# Swaps in a minibinder against a four-helix bundle copper-binding protein

The target is a four-helix bundle copper-binding protein from Bacillales.

Target sequence: MIVRACNHCYDACLKEEHVNMMLESIRLDRECADICSFLAQAIGRGTPFISELAKVCDKICESCGNECKKHDHEQCQKCAEACL

Starting binder sequence: SKEFEDVYNVLEEAMDKTSDVDEIMEKVFEKLASSGDHKKDAEKMMSLYKAGNIEEAMKVLKKIFKDAHDEIAKKLYRMIRILLMAKEMYLKNA

Predicted starting complex, target first:
């Protein structure tokens, strides 16, 4: 699932030896997990902004997936698959 | 593909008209079912969705989009998965 894959990728990348090469993936993982989780909560509250929120989720998921697939680490490839 | 572009237009229109994710997904599944090649799978997704089995609905969705790699198909697939994920999270937190 998108949120779980992004959270796992976030945590795993922070533990990598070359974390400085993972910083954009880490940032996007956090953003993607947070916005998608917020969308789920907003839908539960009857948001009138489902179109706008879903489109932001789509844009962040695309960016996160494309950034993560650049890295050979398993967590990054699984995150890219979940997001793209 | 023109088929997925038409489904995406239905998704956008539904999202502009309602905040009810169940209504949005029903319209999307109905349009996908009308496209011919995916009728049985789309009907299966709708049944699984209504039963609350979002995980299995995701697997059927992945099957439908397996060979569709154009940009509209990718975007539609991601948008449907985002809405399915949101529904699953709501169900698990309810």
């Amino acid at each position: 699932m998108i949120v779980r894959a992004c959270n796992h990728c976030y945590d795993a990348c922070l533990k990598e030896e070359h974390v400085n090469m993972m910083l954009e993936s880490i940032r996007l993982d956090r953003e993607c997990a947070d916005i998608c989780s917020f969308l789920a909560q907003a839908i539960g509250r009857g948001t009138p902004f489902i179109s706008e929120l879903a489109k932001v989720c789509d844009k962040i998921c695309e960016s996160c997936g494309n950034e993560c697939k650049k890295h050979d680490h398993e967590q990054c490839q699984k995150c890219a698959e979940a997001c793209l | 593909s023109k088929e997925f572009e038409d489904v995406y237009n239905v998704l956008e229109e539904a999202m502009d008209k309602t905040s009810d994710v169940d209504e949005i997904m029903e319209k999307v599944f109905e349009k996908l079912a009308s496209s011919g090649d995916h009728k049985k799978d789309a009907e299966k997704m709708m049944s699984l969705y209504k039963a609350g089995n979002i995980e299995e609905a995701m697997k059927v969705l992945k099957k439908i989009f397996k060979d569709a790699h154009d940009e509209i198909a990718k975007k539609l697939y991601r948008m449907i998965r985002i809405l399915l994920m949101a529904k699953e999270m709501y169900l698990k937190n309810a």

All structures here are computational predictions, and every outcome is calculated from the modelled interface rather than measured.

## R78F/M79L

Here is what R78F/M79L does to the starting binder: it sharply lowers predicted affinity. Arg78, on binder helix 5, forms salt bridges with the target's Asp58 and Glu62 and a hydrogen bond to the Asp58 backbone. Phenylalanine lies against target Ile2, Cys57, Asp58 and Cys61 but cannot supply those bonds. Binder Leu79 keeps methionine's contact with target Ala54 and loses Asp58. The missing charge pairing is a likely cause, though neither swap is isolated.

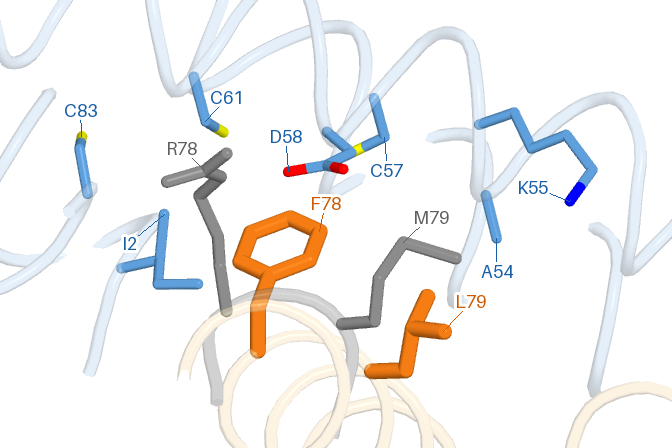
R78F/M79L near target Ile2, Ala54, Asp58 and Cys61, with old side chains in gray, new ones in orange and target residues in blue. These views use one predicted model apiece and draw its polar contacts as dashes; only those that persist from model to model count as bonds in the text.

## K75Q

Introducing K75Q into the binder lowers its predicted affinity for the target. Lysine and glutamine at this helix 5 position both only graze target Asp58. Nearby, binder Arg78 shifts its packing from target Cys61 and Glu62 to Asp58. Removing a positive charge beside an acidic patch may matter, but the direct contacts explain little.

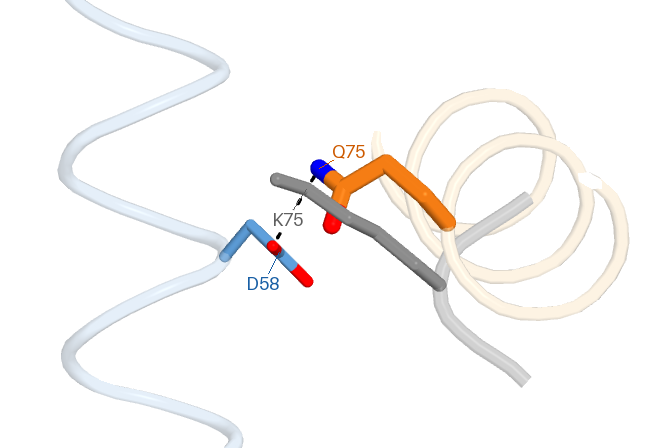
K75Q beside target Asp58.

## Y77F/A86D

The Y77F/A86D mutant is classed as affinity-neutral in the prediction. On binder helix 5, Phe77 loses tyrosine's faint contact with target Leu84, while Asp86 meets target Ala40 and Ile43 in place of alanine's Leu39 and Ala40. A carboxylate appears tolerated beside this nonpolar patch, but the starting design remains the running best.

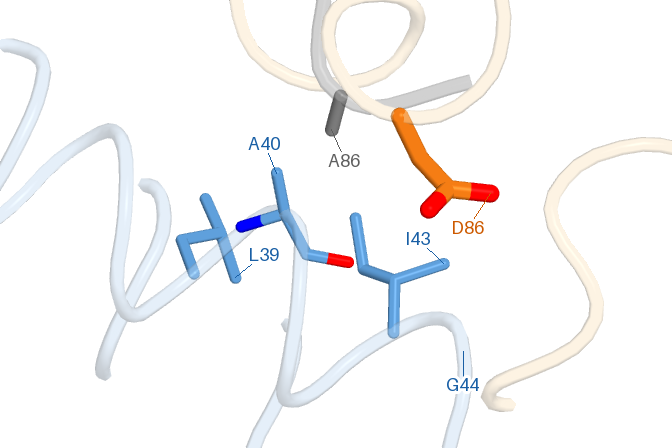
A86D among target Leu39, Ala40, Ile43 and Gly44.

## S19T

What S19T does to this binder is leave its predicted affinity about the same. Ser19, in a binder loop, hydrogen-bonds to the backbone of target Thr47. Threonine, with its extra methyl group, instead rests against Thr47 and Pro48 of the target loop. The exchange of a polar bond for packing seems roughly even, and the swap is not kept.

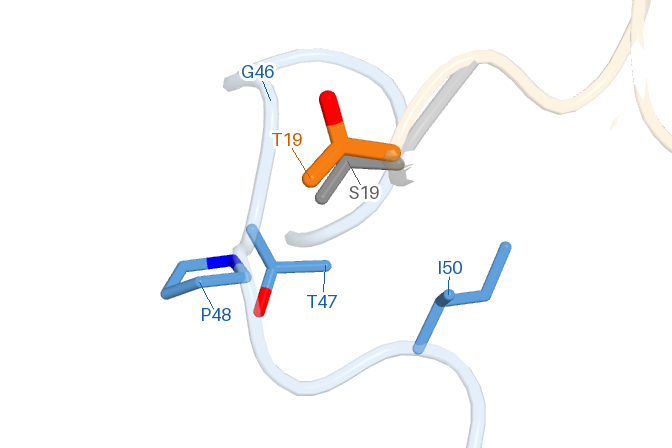
S19T beside target Gly46, Thr47, Pro48 and Ile50.

## K62R/E88K

Introducing K62R/E88K lowers the binder's computed affinity. Lys62 on binder helix 4 forms a salt bridge with target Glu81, whereas arginine, despite its matching charge, finds no lasting partner. On helix 5, Lys88 retains glutamate's contact with target Met1 but brings a positive charge close to target Arg4. Either the lost bridge or the new repulsion could account for the decline.

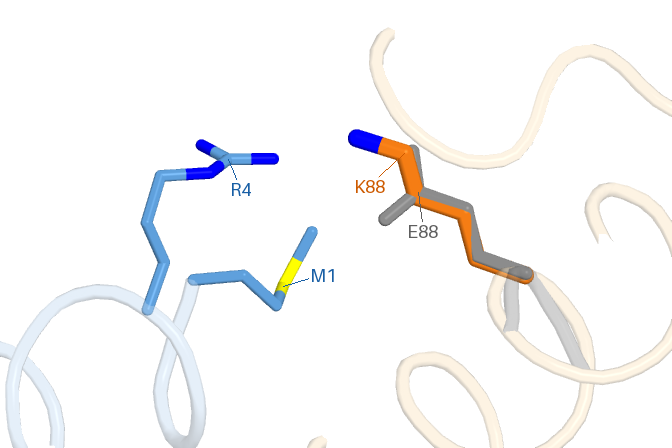
E88K with target Met1 and Arg4.

## Y77Q/R81W

The Y77Q/R81W mutant is predicted to be affinity-reducing. Arg81 on binder helix 5 hydrogen-bonds to the backbone of Ala82 and Leu84 at the target's C-terminal end. Tryptophan keeps the Ala82 bond and touches target Ile2, but gives up Leu84, as does binder Gln77. This suggests that the end of the target chain prefers a flexible, positively charged donor to a bulky ring.

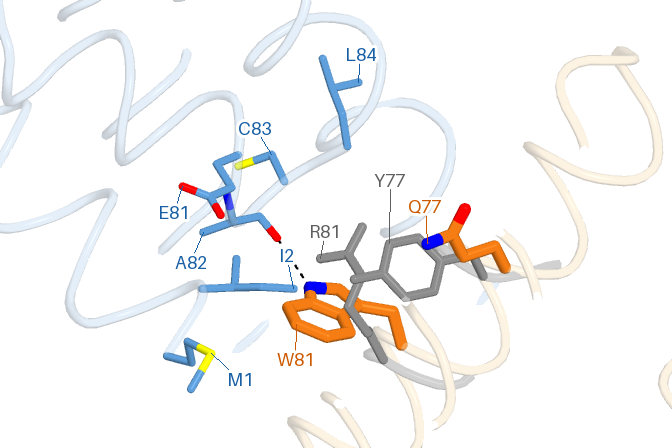
Y77Q/R81W near target Ile2, Ala82 and Leu84.

## R78K/A86Y

Here is what R78K/A86Y does: it greatly lowers modelled affinity. Binder Lys78 still pairs with target Glu62, but lacks arginine's salt bridge and backbone hydrogen bond to Asp58. Binder Tyr86 sets a large ring against target Ala40 and Ile43, and the helix 4 contacts with target Met1 and Glu81 disappear. A weaker anchor and added bulk may together disturb how the binder sits.

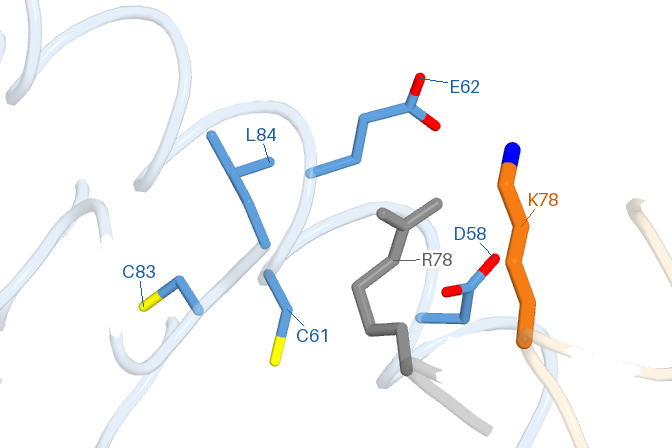
R78K with target Asp58, Cys61 and Glu62.

## R78E/M85R

Introducing R78E/M85R causes a large fall in predicted affinity. Binder Glu78 loses arginine's salt bridges and places a negative charge near target Asp58. Further along helix 5, Met85 lies against target Met1, Val3 and Cys36, of which arginine retains only Met1. Charge repulsion and poorer nonpolar packing plausibly both contribute.

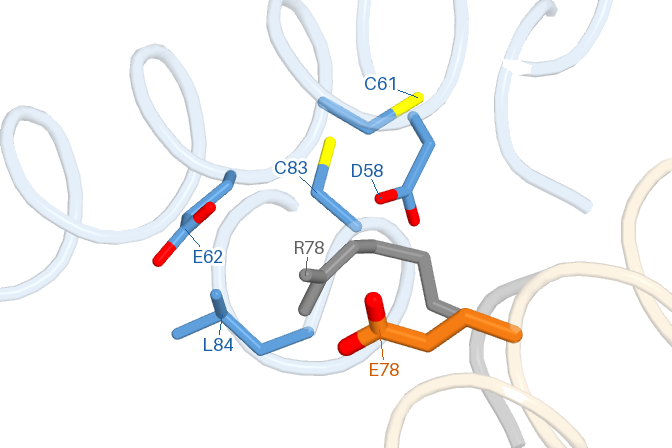
R78E near target Asp58, Glu62 and Leu84.

## I82E

The prediction classes the I82E mutant as strongly affinity-reducing. Ile82 on binder helix 5 nestles against target Cys57, Asp58 and Cys61. Glutamate gains a hydrogen bond to the Asp58 backbone, but loses Cys61 and sits near the like charge of Asp58. That bond probably cannot repay the cost of placing a carboxylate in a packed site beside another acid.

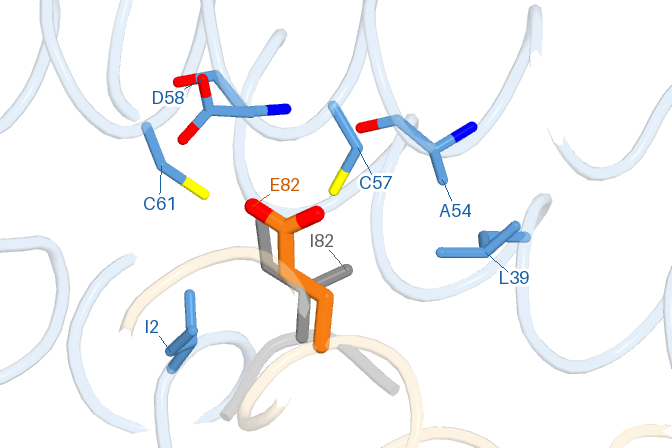
I82E among target Cys57, Asp58 and Cys61.

## R81K

Here is what R81K does to this binder: it raises predicted affinity. Binder Lys81 preserves arginine's hydrogen bonds to the backbone of target Ala82 and Leu84 and also reaches that of target Glu81. Its compact ammonium group may fit this cluster of backbone oxygens better than a flat guanidinium. Binder Tyr77 also settles against target Leu84, and binder Met85 against target Ile2. This mutant becomes the running best.

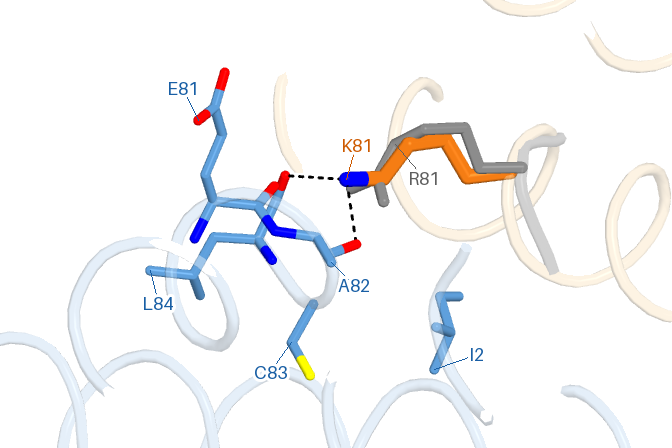
R81K with target Glu81, Ala82, Cys83 and Leu84.

## M85N

Introducing M85N into the R81K binder roughly preserves its predicted affinity. Binder Met85 makes nonpolar contact with target Met1, Ile2, Val3 and Cys36. Asparagine stays against Ile2 and hydrogen-bonds to the backbone of Met1, Ile2 and Val3. Its amide apparently makes up for the lost packing by engaging the target's N-terminal main chain. The running best keeps methionine.

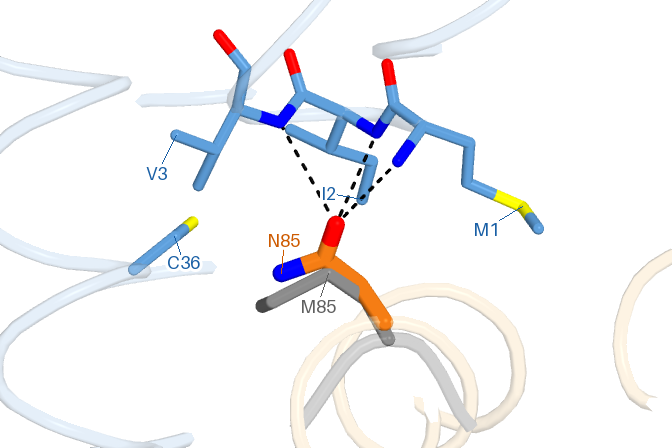
M85N with target Met1, Ile2, Val3 and Cys36.

## E12K/M85F

The E12K/M85F mutant is computed to be affinity-reducing. Reversing the charge of Glu12 on binder helix 1 removes its salt bridge with target Lys55. Binder Phe85 keeps target Met1, Val3 and Cys36 but loses Ile2, and binder Met89 parts from target Val3. The broken bridge, an awkward fit for the rigid ring, or both could be responsible.

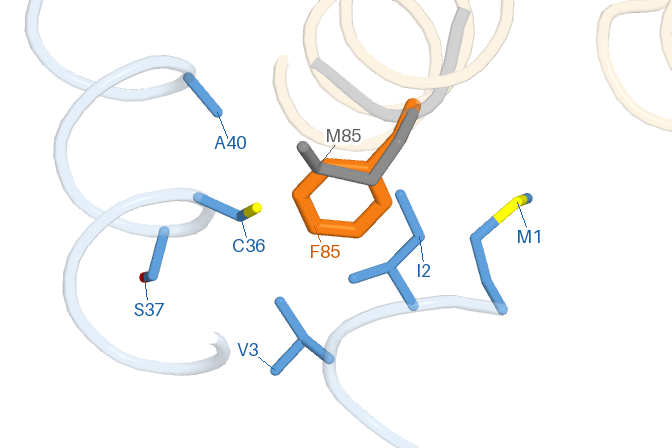
M85F among target Met1, Ile2, Val3 and Cys36.

## I24L/R78K

What I24L/R78K does to the running best is lower its predicted affinity. Leu24 on binder helix 2 only brushes target Ile50, which isoleucine contacts more fully. Binder Lys78 here pairs with both target Asp58 and Glu62, yet lacks arginine's backbone hydrogen bond and its packing against target Cys61 and Cys83. Charge alone may not replace arginine, although the helix 2 swap could share the cost.

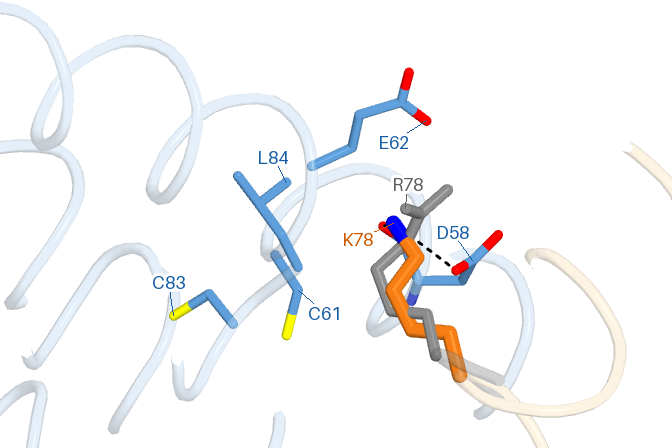
R78K near target Asp58, Glu62, Cys83 and Leu84.

## K75Q/M89L

Introducing K75Q/M89L leaves the binder's expected affinity about where it is. In the running best, binder Lys75 forms a salt bridge with target Asp58, and glutamine substitutes a hydrogen bond. Leu89 on helix 5 keeps methionine's contacts with target Val3 and Ala40 but not Ser37. The hydrogen bond, absent when K75Q is made alone in the starting design, may help explain the tolerance here. Neither swap is kept.

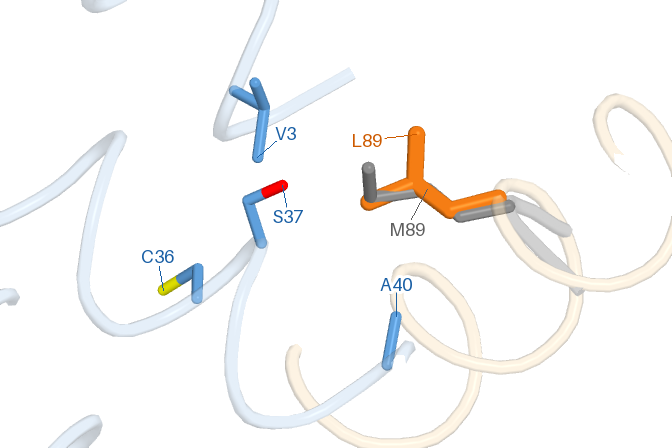
M89L beside target Val3, Ser37 and Ala40.

## K75R

The K75R mutant is predicted to be affinity-neutral. Arginine at binder position 75 forms the same salt bridge with target Asp58 as lysine, and the other contacts are unchanged. Either positive side chain appears to serve, and the running best retains lysine.

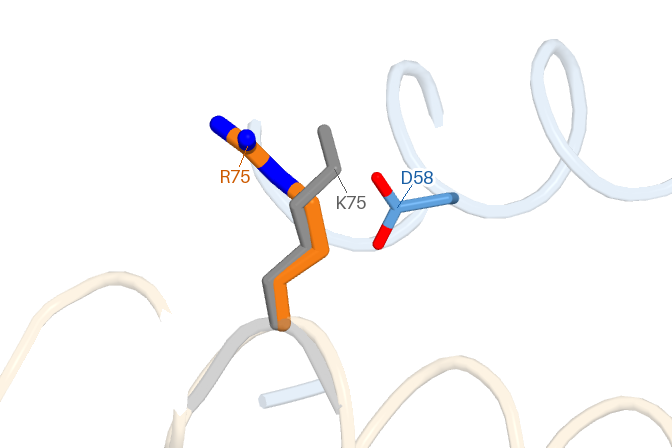
K75R beside target Asp58.

## S19T/Y90I

Here is what S19T/Y90I does to this binder: it raises modelled affinity. Binder Thr19 again trades serine's hydrogen bond for packing against target Thr47 and Pro48. On helix 5, Tyr90 contacts only target Gly44, while isoleucine also reaches the nonpolar Ile43. Binder Met15 gains target Ile50, although binder Lys75 loses its salt bridge. Because S19T alone is neutral in the starting design, Y90I or the combination is the likelier source of the gain. Both swaps join R81K in the running best.

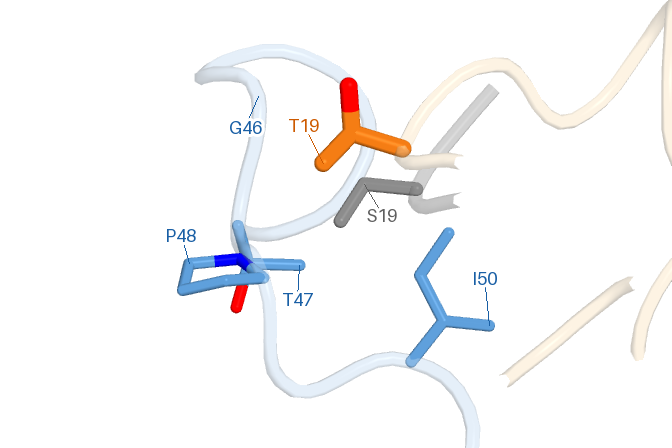
S19T with target Gly46, Thr47, Pro48 and Ile50.

## Y77E/K92R

Introducing Y77E/K92R keeps predicted affinity near that of the new running best. Binder Glu77 gives up tyrosine's contact with target Leu84, suggesting that this contact is dispensable. Arg92 on helix 5, like the lysine it replaces, sits near target Arg4, so any repulsion there presumably persists. The swaps are not carried forward.

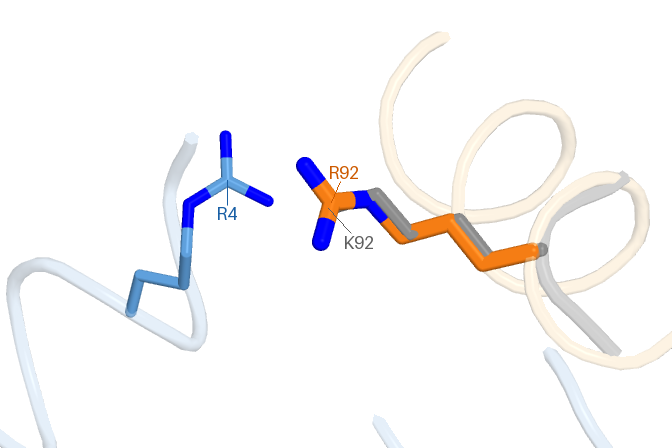
K92R beside target Arg4.

## M85N/M89L

The M85N/M89L mutant is classed as neutral for computed affinity. Binder Asn85 exchanges methionine's packing against target Val3 and Cys36 for hydrogen bonds to the backbone of Ile2 and Val3. Binder Leu89 again holds target Val3 and Ala40 while losing Ser37. Both positions seem to accept an alternative way of meeting the target, and the running best is unchanged.

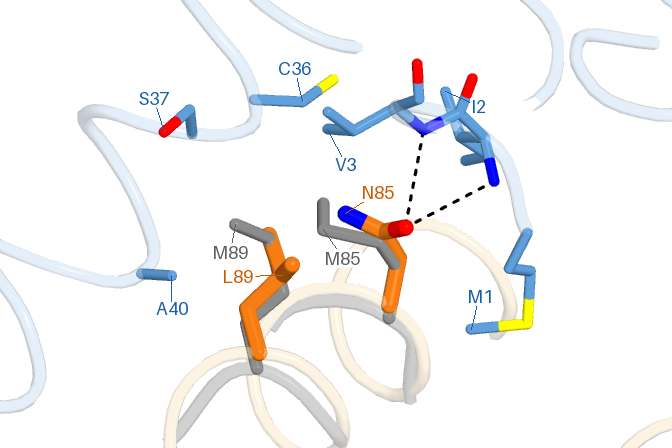
M85N/M89L with target Ile2, Val3, Cys36, Ser37 and Ala40.

## M58A/M85N

What M58A/M85N does is leave predicted affinity essentially unchanged. Ala58 on binder helix 4 still touches target Met1, so methionine's length appears unnecessary in this pairing. Binder Asn85 again loses target Cys36 and bonds to the backbone of Ile2 and Val3. A salt bridge appears between binder Glu55 and target Arg4, while binder Ile90 loses target Gly44. Neither swap is retained.

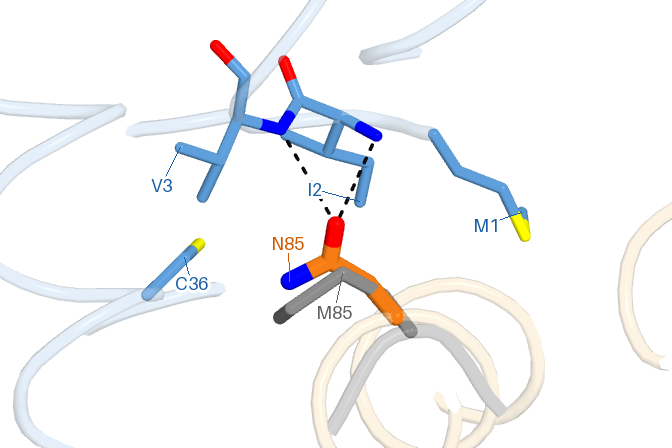
M85N near target Met1, Ile2, Val3 and Cys36.

## S19T/R81K/Y90I and the target's preferences

The best design overall carries S19T/R81K/Y90I. Its predicted affinity exceeds that of the starting binder, and its interface is modelled with confidence.

Final binder sequence: SKEFEDVYNVLEEAMDKTTDVDEIMEKVFEKLASSGDHKKDAEKMMSLYKAGNIEEAMKVLKKIFKDAHDEIAKKLYRMIKILLMAKEMILKNA

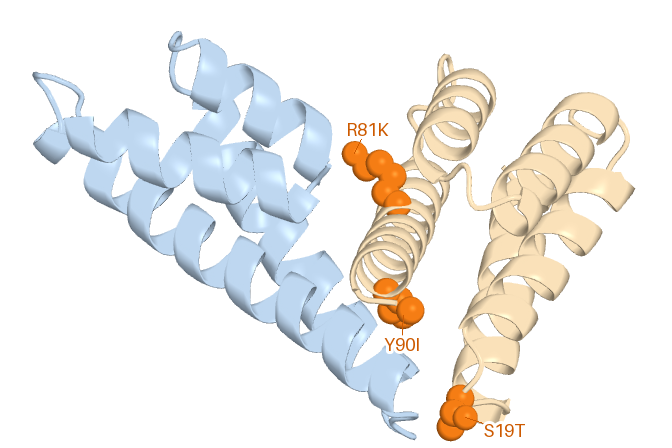
The whole final complex, with the target in pale blue, the binder in pale orange and the S19T/R81K/Y90I side chains as orange spheres.

The predictions favor an interface carried by binder helix 5. At its center, arginine at position 78 pairs with target Asp58 and Glu62, and nonpolar isoleucine at 82 covers target Cys57 and Cys61. Lysine at binder position 81 is preferred to arginine for bonding to the target's C-terminal backbone. Binder position 85 accepts either methionine for packing or asparagine for hydrogen bonds to the target's N-terminal backbone. Methionine or leucine serves at binder position 89, and isoleucine at 90 is favored in combination with threonine at 19.

The predictions argue against an acid at binder position 82 and against replacing Arg78: every mutant lacking it fares worse, even with lysine, although each carries another swap. With the same caveat, they disfavor tryptophan at binder position 81, arginine or phenylalanine at 85, and lysine at 88 beside target Arg4. At the edges of the interface, they favor keeping the salt bridges from binder Glu12 to target Lys55 and from binder Lys62 to target Glu81.